The target was a DUF192 domain-containing protein from Chloroflexota.

Target sequence: MFKHGMKDHSVTIRNLSNPAIAPIRGKWCQSFLARLRGFTFRSQLKPEEGLVLVESRDSRIETSIHMLFVWTDLAVAWVNSQNQVVDTVLAKAWRPFYGPIKPARYVIEYHPARYGELQIGDQIAFDHD

Starting minibinder: QYTIEDLERMGLDSPGSWRDFLREIWENAKPLLSDAQAASLRATLRVFFDLAKDDEEGRRQYAEFFIRNLRQLKARAAQ

The predicted pose of the binder on its target:
């Protein structure tokens, strides 16, 4: 019987502070390789598409991201262990690193046209299937 | 100089071999990238060196990532 922690699986991301925005549907990327792979070699996303990079604790360093081999811009929100957005950026394709101004546990990457829909201070919900 | 097959066989058991591996990733990728992309890769490789210089399992996982992406970069350039 394999009882492992949740590996990579689908998740629905909702903004509880602004419920009018459409949910983001994406991948819960908890394994090392899933987090490293991200949206590499993707040139576009579906409007609802995103992913969550999952760390074990709040950290600035561990939730820093790279845009190497990512051929599209990505909207990015850093979320702490209290499910609050602590930083956001529009990450440009192929730029070296982006890191949050405050410690975070989760990184939400989503469609660049939706940048601004997750704002600092917003409360986030992650619905696991 | 080094082929992808050579990169797959490189030792990663020390910080020195890790630096050599990342240098070969750089040499293989650079001709296929714009100057700005190459500069971004170079800057980021310095960070990855530091992140995994004392972590052999991390070096192996990062190496898998870089080899996979180098393959895709070469395939993209061939089209």
């Amino acid at each position: 019987m394999f009882k492992h922690g949740m590996k990579d699986h689908s998740v629905t991301i909702r903004n509880l502070s602004n419920p009018a925005i459409a949910p983001i549907r994406g991948k819960w990327c908890q394994s090392f390789l899933a987090r490293l792979r991200g949206f590499t070699f993707r040139s576009q996303l579906k409007p609802e598409e995103g992913l969550v990079l999952v760390e074990s604790r709040d950290s600035r360093i561990e939730t820093s991201i790279h845009m190497l081999f990512v051929w599209t811009d990505l909207a990015v929100a850093w979320v702490n262990s209290q499910n609050q957005v602590v930083d956001t950026v529009l990450a440009k394709a192929w730029r070296p690193f982006y890191g949050p101004i405050k410690p975070a546990r989760y990184v939400i990457e989503y469609h660049p046209a939706r940048y601004g829909e997750l704002q600092i201070g917003d409360q986030i919900a992650f619905d696991h299937d | 100089q080094y082929t992808i097959e050579d990169l797959e066989r490189m030792g990663l058991d020390s910080p020195g071999s890790w630096r050599d591996f990342l240098r070969e990733i750089w040499e293989n990728a650079k001709p296929l990238l714009s100057d700005a992309q190459a500069a971004s890769l170079r800057a980021t490789l310095r960070v990855f060196f530091d992140l995994a210089k004392d972590d052999e399992e991390g070096r192996r996982q990062y190496a898998e990532f870089f080899i996979r992406n180098l393959r895709q970069l070469k395939a993209r350039a061939a089209q």

All structures and effects described here came from comparing modelled complexes, and none was measured.

Variant 1 combined F48L and R76N in the binder, where F48 had touched the target's L36 and R76 the target's W71. It underperformed the reference (the best design so far, here the starting one) in silico. L48 found no lasting partner and N76 only grazed target F41. Both shorter side chains probably lacked reach, though their effects were not separated.

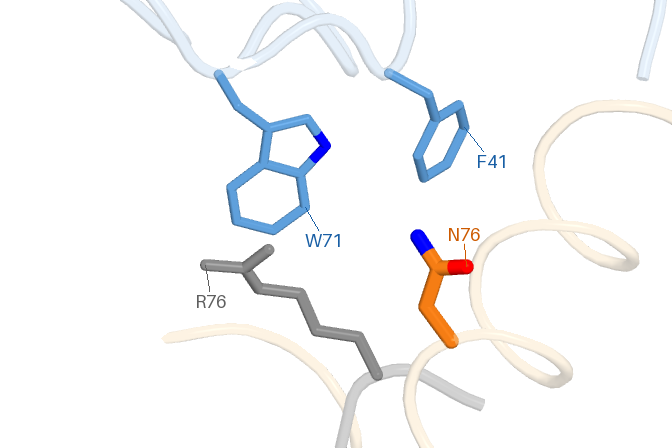
R76N near target F41 and W71, with the old side chain gray, the new one orange and target residues blue. Dashes in these pictures mark polar contacts in a single prediction; the description keeps to bonds found in a majority of the models.

Variant 2 paired T44D with R76F. Binder T44 had rested against target L68 and F97, and R76 against target W71. The variant ranked far worse, and the binder could not be placed reliably. A carboxylate against nonpolar side chains is a plausible cause, but R76F may have contributed.

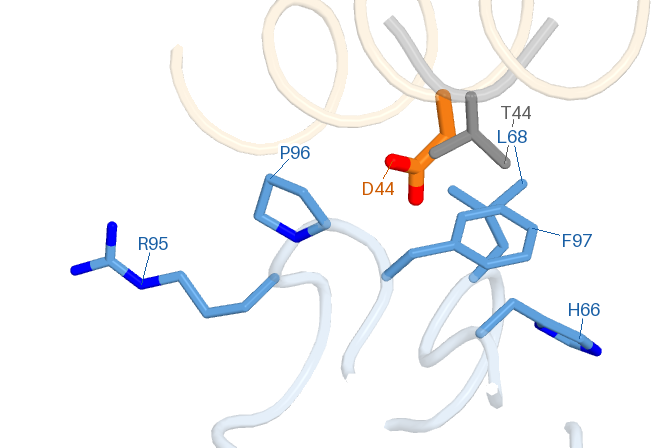
T44D with target H66, L68, R95, P96 and F97.

Variant 3 made the single mutation Q72E, at a glutamine lying against target F41. This was predicted to destabilize the complex. E72 kept the contact and is about the same size, so the likely cost was a negative charge beside an aromatic ring.

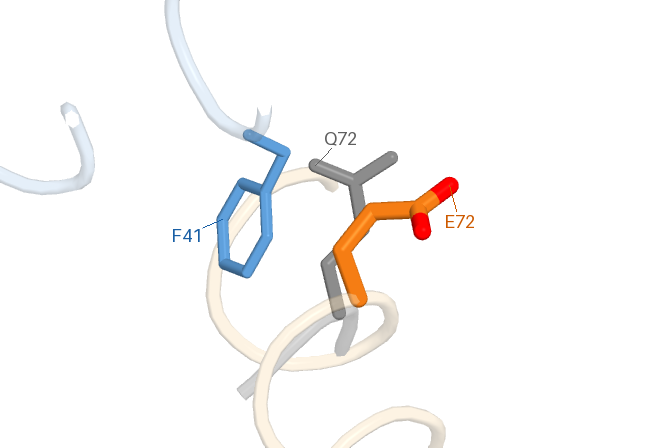
Q72E beside target F41.

Variant 4 carried E64F, N69K and L73R. Binder E64 had brushed target L33, N69 had met target F41 and F69, and L73 had met target W71. It underperformed by a wide margin in silico, with no trustworthy binding geometry. Long, charged side chains may have suited this aromatic patch poorly, although no mutation could be blamed individually.

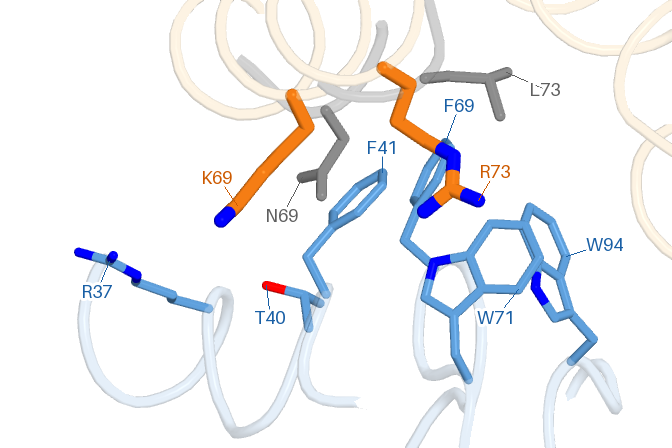
N69K and L73R, laid onto the earlier design's pose, with target R37, T40, F41, F69, W71 and W94.

Variant 5 tested N69S alone, shortening the asparagine that touched target F41 and F69. It ranked better and became the reference. Serine kept both partners, while binder F65 gained target R37 and binder L73 gained target F41. The smaller side chain probably let helix 4 settle closer.

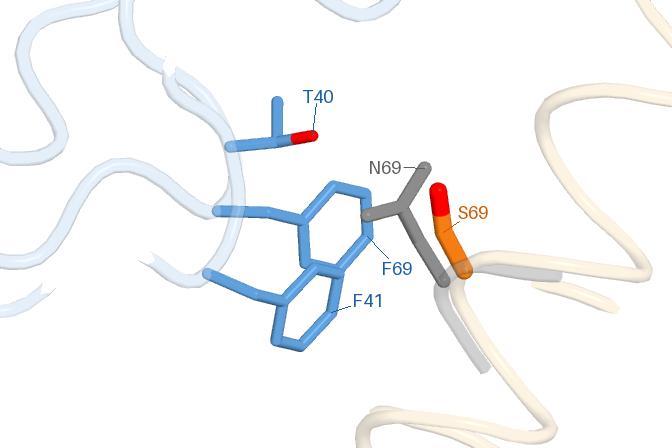
N69S with target T40, F41 and F69.

Variant 6 introduced T44G and I67V. T44 had contacted target L68 and F97, whereas I67 had no consistent partner. The pair was predicted to stabilize the complex, and both were carried forward. G44 only skimmed target L68, P96 and F97, but binder F48 now reached target H66 and F97. Binder L41 shifted from target L68 to F69, and binder R68 stopped leaning on target R37. Removing the threonine side chain may have made room for helix 3, though an indirect effect of I67V remained possible.

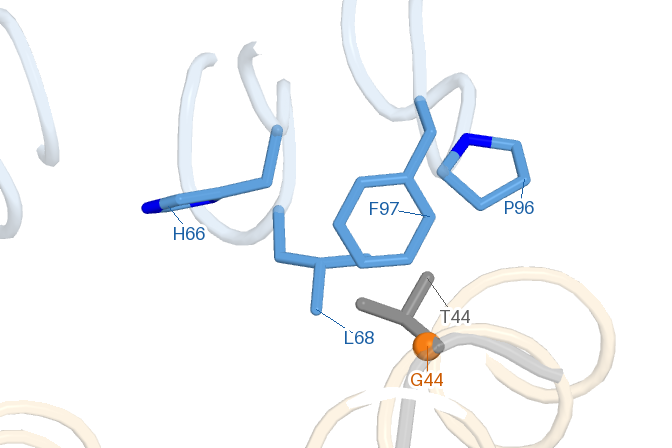
T44G with target H66, L68, P96 and F97.

Variant 7 was the reversal S69N, at the serine touching target F41 and F69. It ranked worse than the reference. Asparagine touched the same rings, but binder F48 lost target H66 and F97, binder F65 lost target F69, and binder R68 returned to the like-charged target R37. Serine was thus favored in both backgrounds, probably because extra bulk here disturbed the neighboring packing.

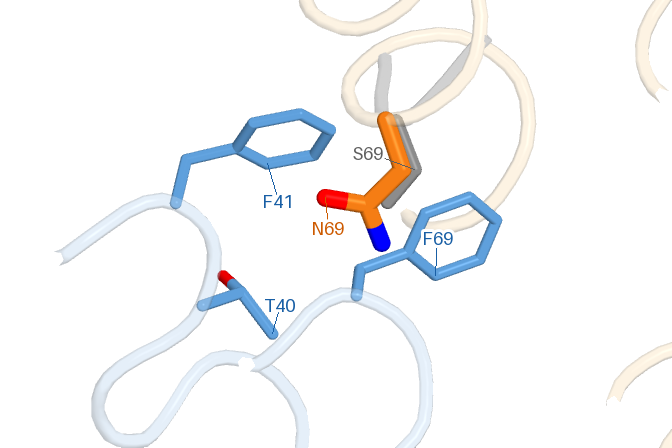
S69N with target T40, F41 and F69.

Variant 8 joined L33V to F48E. Binder L33 had lain against target W94, and F48 against target L36, H66 and F97. The variant underperformed in silico. V33 held on to the tryptophan and binder L73 picked up target F69, but E48 retained only a faint contact with target H66. Trading a ring for a charge in a largely nonpolar site was the likelier cause.

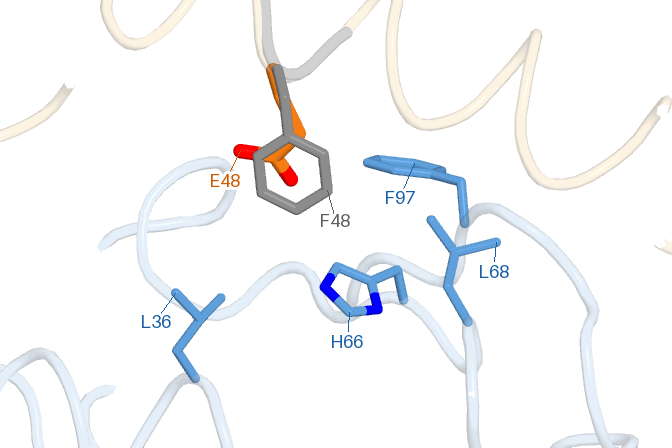
F48E with target L36, H66, L68 and F97.

Variant 9 replaced three glutamines through Q37D, Q61W and Q72Y. They had touched target W94, F32 and F41, respectively. The combination was predicted to destabilize the complex strongly. Each position kept its partner and W61 added target L33, while binder L73 lost target F41. These contacts did not explain so large a drop, though crowding by the new rings or a charge beside target W94 might have.

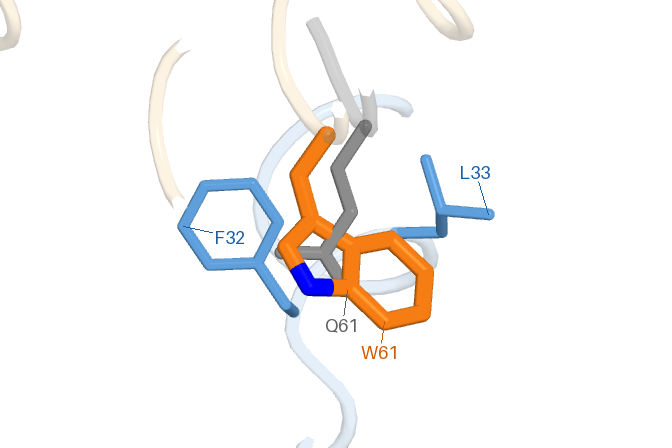
Q61W with target F32 and L33.

Variant 10 comprised Y62L, S69A and L73F. Binder Y62 had contacted target F32 and L36, S69 target F41 and F69, and L73 target F41 and W71. It ranked much worse. L62 and A69 kept their partners, F73 traded target F41 for F69, and binder L51 reached target F32. However, binder F48 lost target F97 and binder F65 lost target H66. Together, the mutations seemed to have unseated these central rings.

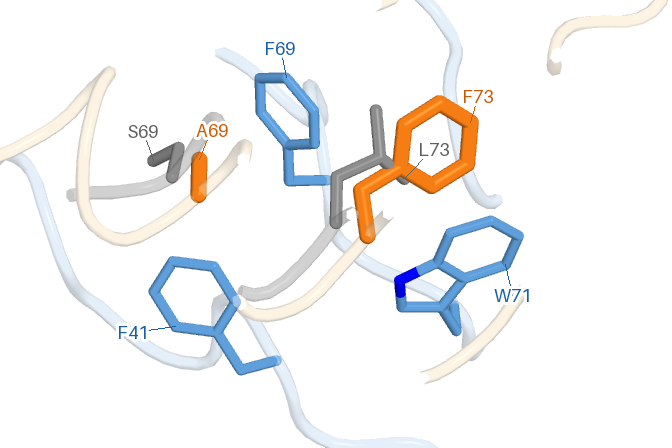
L73F and S69A with target F41, F69 and W71.

Variant 11 changed only F65V, at a phenylalanine spanning target L36, R37, T40, H66 and F69. In silico, it underperformed heavily. Valine reached only target L36, binder F48 lost target F97, and binder F66 lost target F69. A new hydrogen bond from binder R76 to target S43 did not compensate. The large ring probably served as an anchor that also positioned its neighbors.

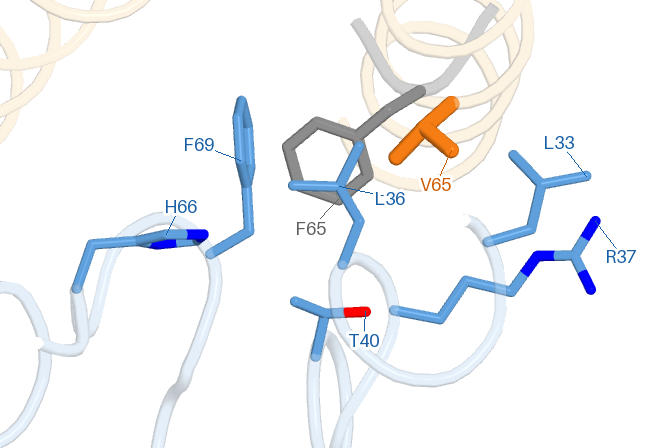
F65V with target L33, L36, R37, T40, H66 and F69.

Variant 12 made Q61H, where the glutamine had touched target F32. It ranked about level with the reference and was not kept. Histidine preserved the contact, and binder R68 again met target R37. One medium-sized polar residue apparently served as well as another.

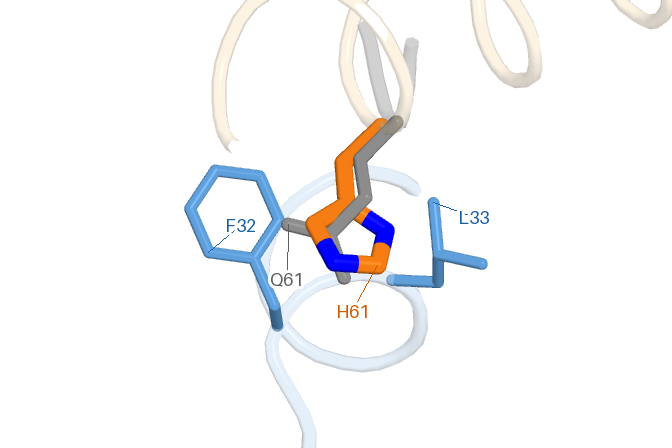
Q61H with target F32 and L33.

Variant 13 brought together G11R, G58L and Q61G. Neither glycine had a regular target partner, while Q61 had touched target F32. The variant outperformed the reference in silico and replaced it. L58 now lay against target F32, G61 lightly brushed target F32 and L36, and R11 stayed clear of the interface. Leucine probably gave the ring a better nonpolar partner, with glycine leaving it room, but none of these mutations was tested alone.

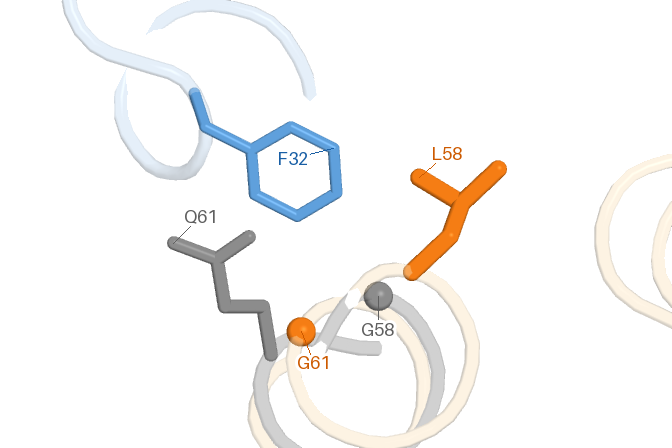
Q61G and G58L beside target F32.

Variant 14 combined R46A, at a residue without persistent target contact, with Q72K, at the glutamine against target F41. Predicted stability was essentially unchanged, so the reference stood. A46 made no lasting contact either, and K72 still met target F41. Unlike glutamate, lysine appeared tolerable, perhaps because its long carbon chain and positive charge suit an aromatic neighbor.

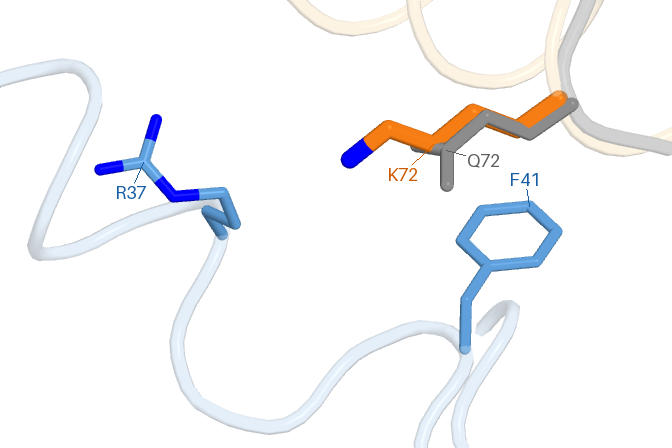
Q72K with target R37 and F41.

Variant 15 was A43I, at an alanine resting on target P96. It performed on a par with the reference in silico and was set aside. Isoleucine touched the same proline, and binder E64 gained target L33. The added bulk presumably found little more surface to cover.

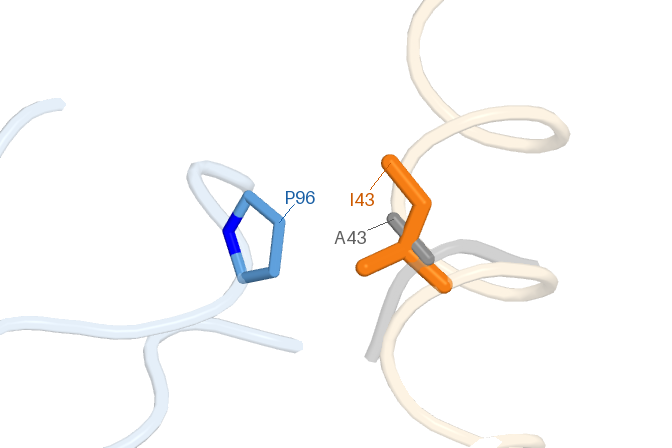
A43I beside target P96.

Variant 16 carried Q37M, G61Q and S69A. Binder Q37 had touched target W94, G61 had grazed target F32 and L36, and S69 had met target F41 and F69. It ranked worse and was dropped. M37 added target W71, Q61 contacted target F32, and A69 kept both rings. The contacts showed no clear cause, though glutamine may have crowded binder L58, or the serine hydroxyl may have mattered.

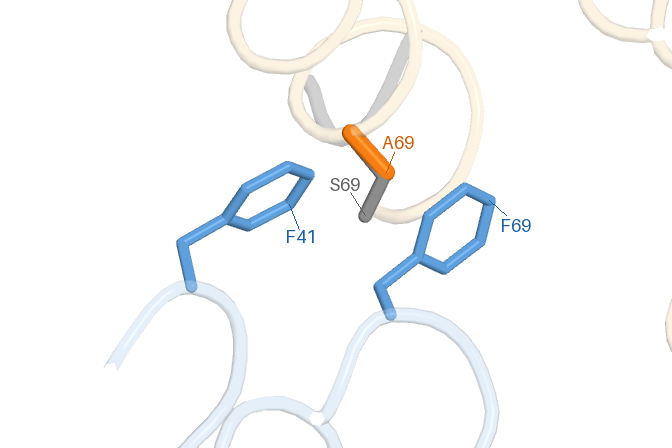
S69A with target F41 and F69.

The best design overall was variant 13, which ranked far better than the start and had a confidently predicted interface. It carried G11R, T44G, G58L, Q61G, I67V and N69S.

Final sequence: QYTIEDLERMRLDSPGSWRDFLREIWENAKPLLSDAQAASLRAGLRVFFDLAKDDEELRRGYAEFFVRSLRQLKARAAQ

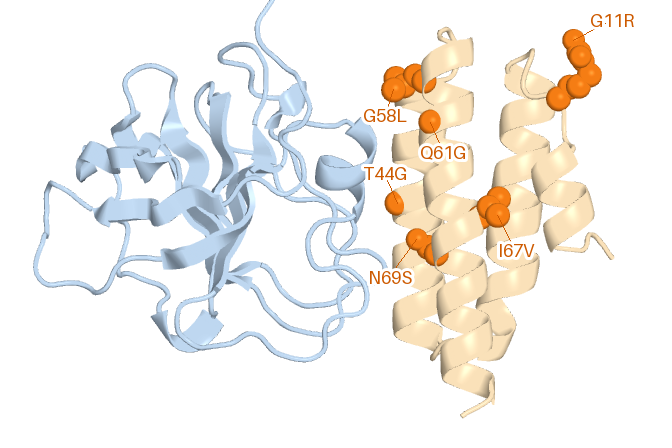
The whole final complex, with the target pale blue, the binder pale orange and side chains that differ from the start as orange spheres.

The predictions favored a binder that covered this target's aromatic and aliphatic surface with large nonpolar side chains, spaced by small ones. The clearest anchor was binder F65, against target L36, T40 and H66, supported by binder F48 against target L36, H66 and F97. Binder L58 and Y62 covered target F32, and binder L41 and F66 met target F69. Binder L73 and R76 lay against target W71, while binder L33 and Q37 flanked target W94, whose backbone hydrogen-bonded to binder S40.

Between these, the models preferred serine to asparagine at binder position 69, and glycine at 44 and 61, although the glycines were only tested alongside other mutations. Position 72 accepted glutamine or lysine, and extra bulk at 43 brought no gain. The predictions argued against shrinking binder F65 or placing glutamate at 72. Less directly, they also disfavored replacing binder F48, acidic residues at 44, and long positive side chains at 69 and 73.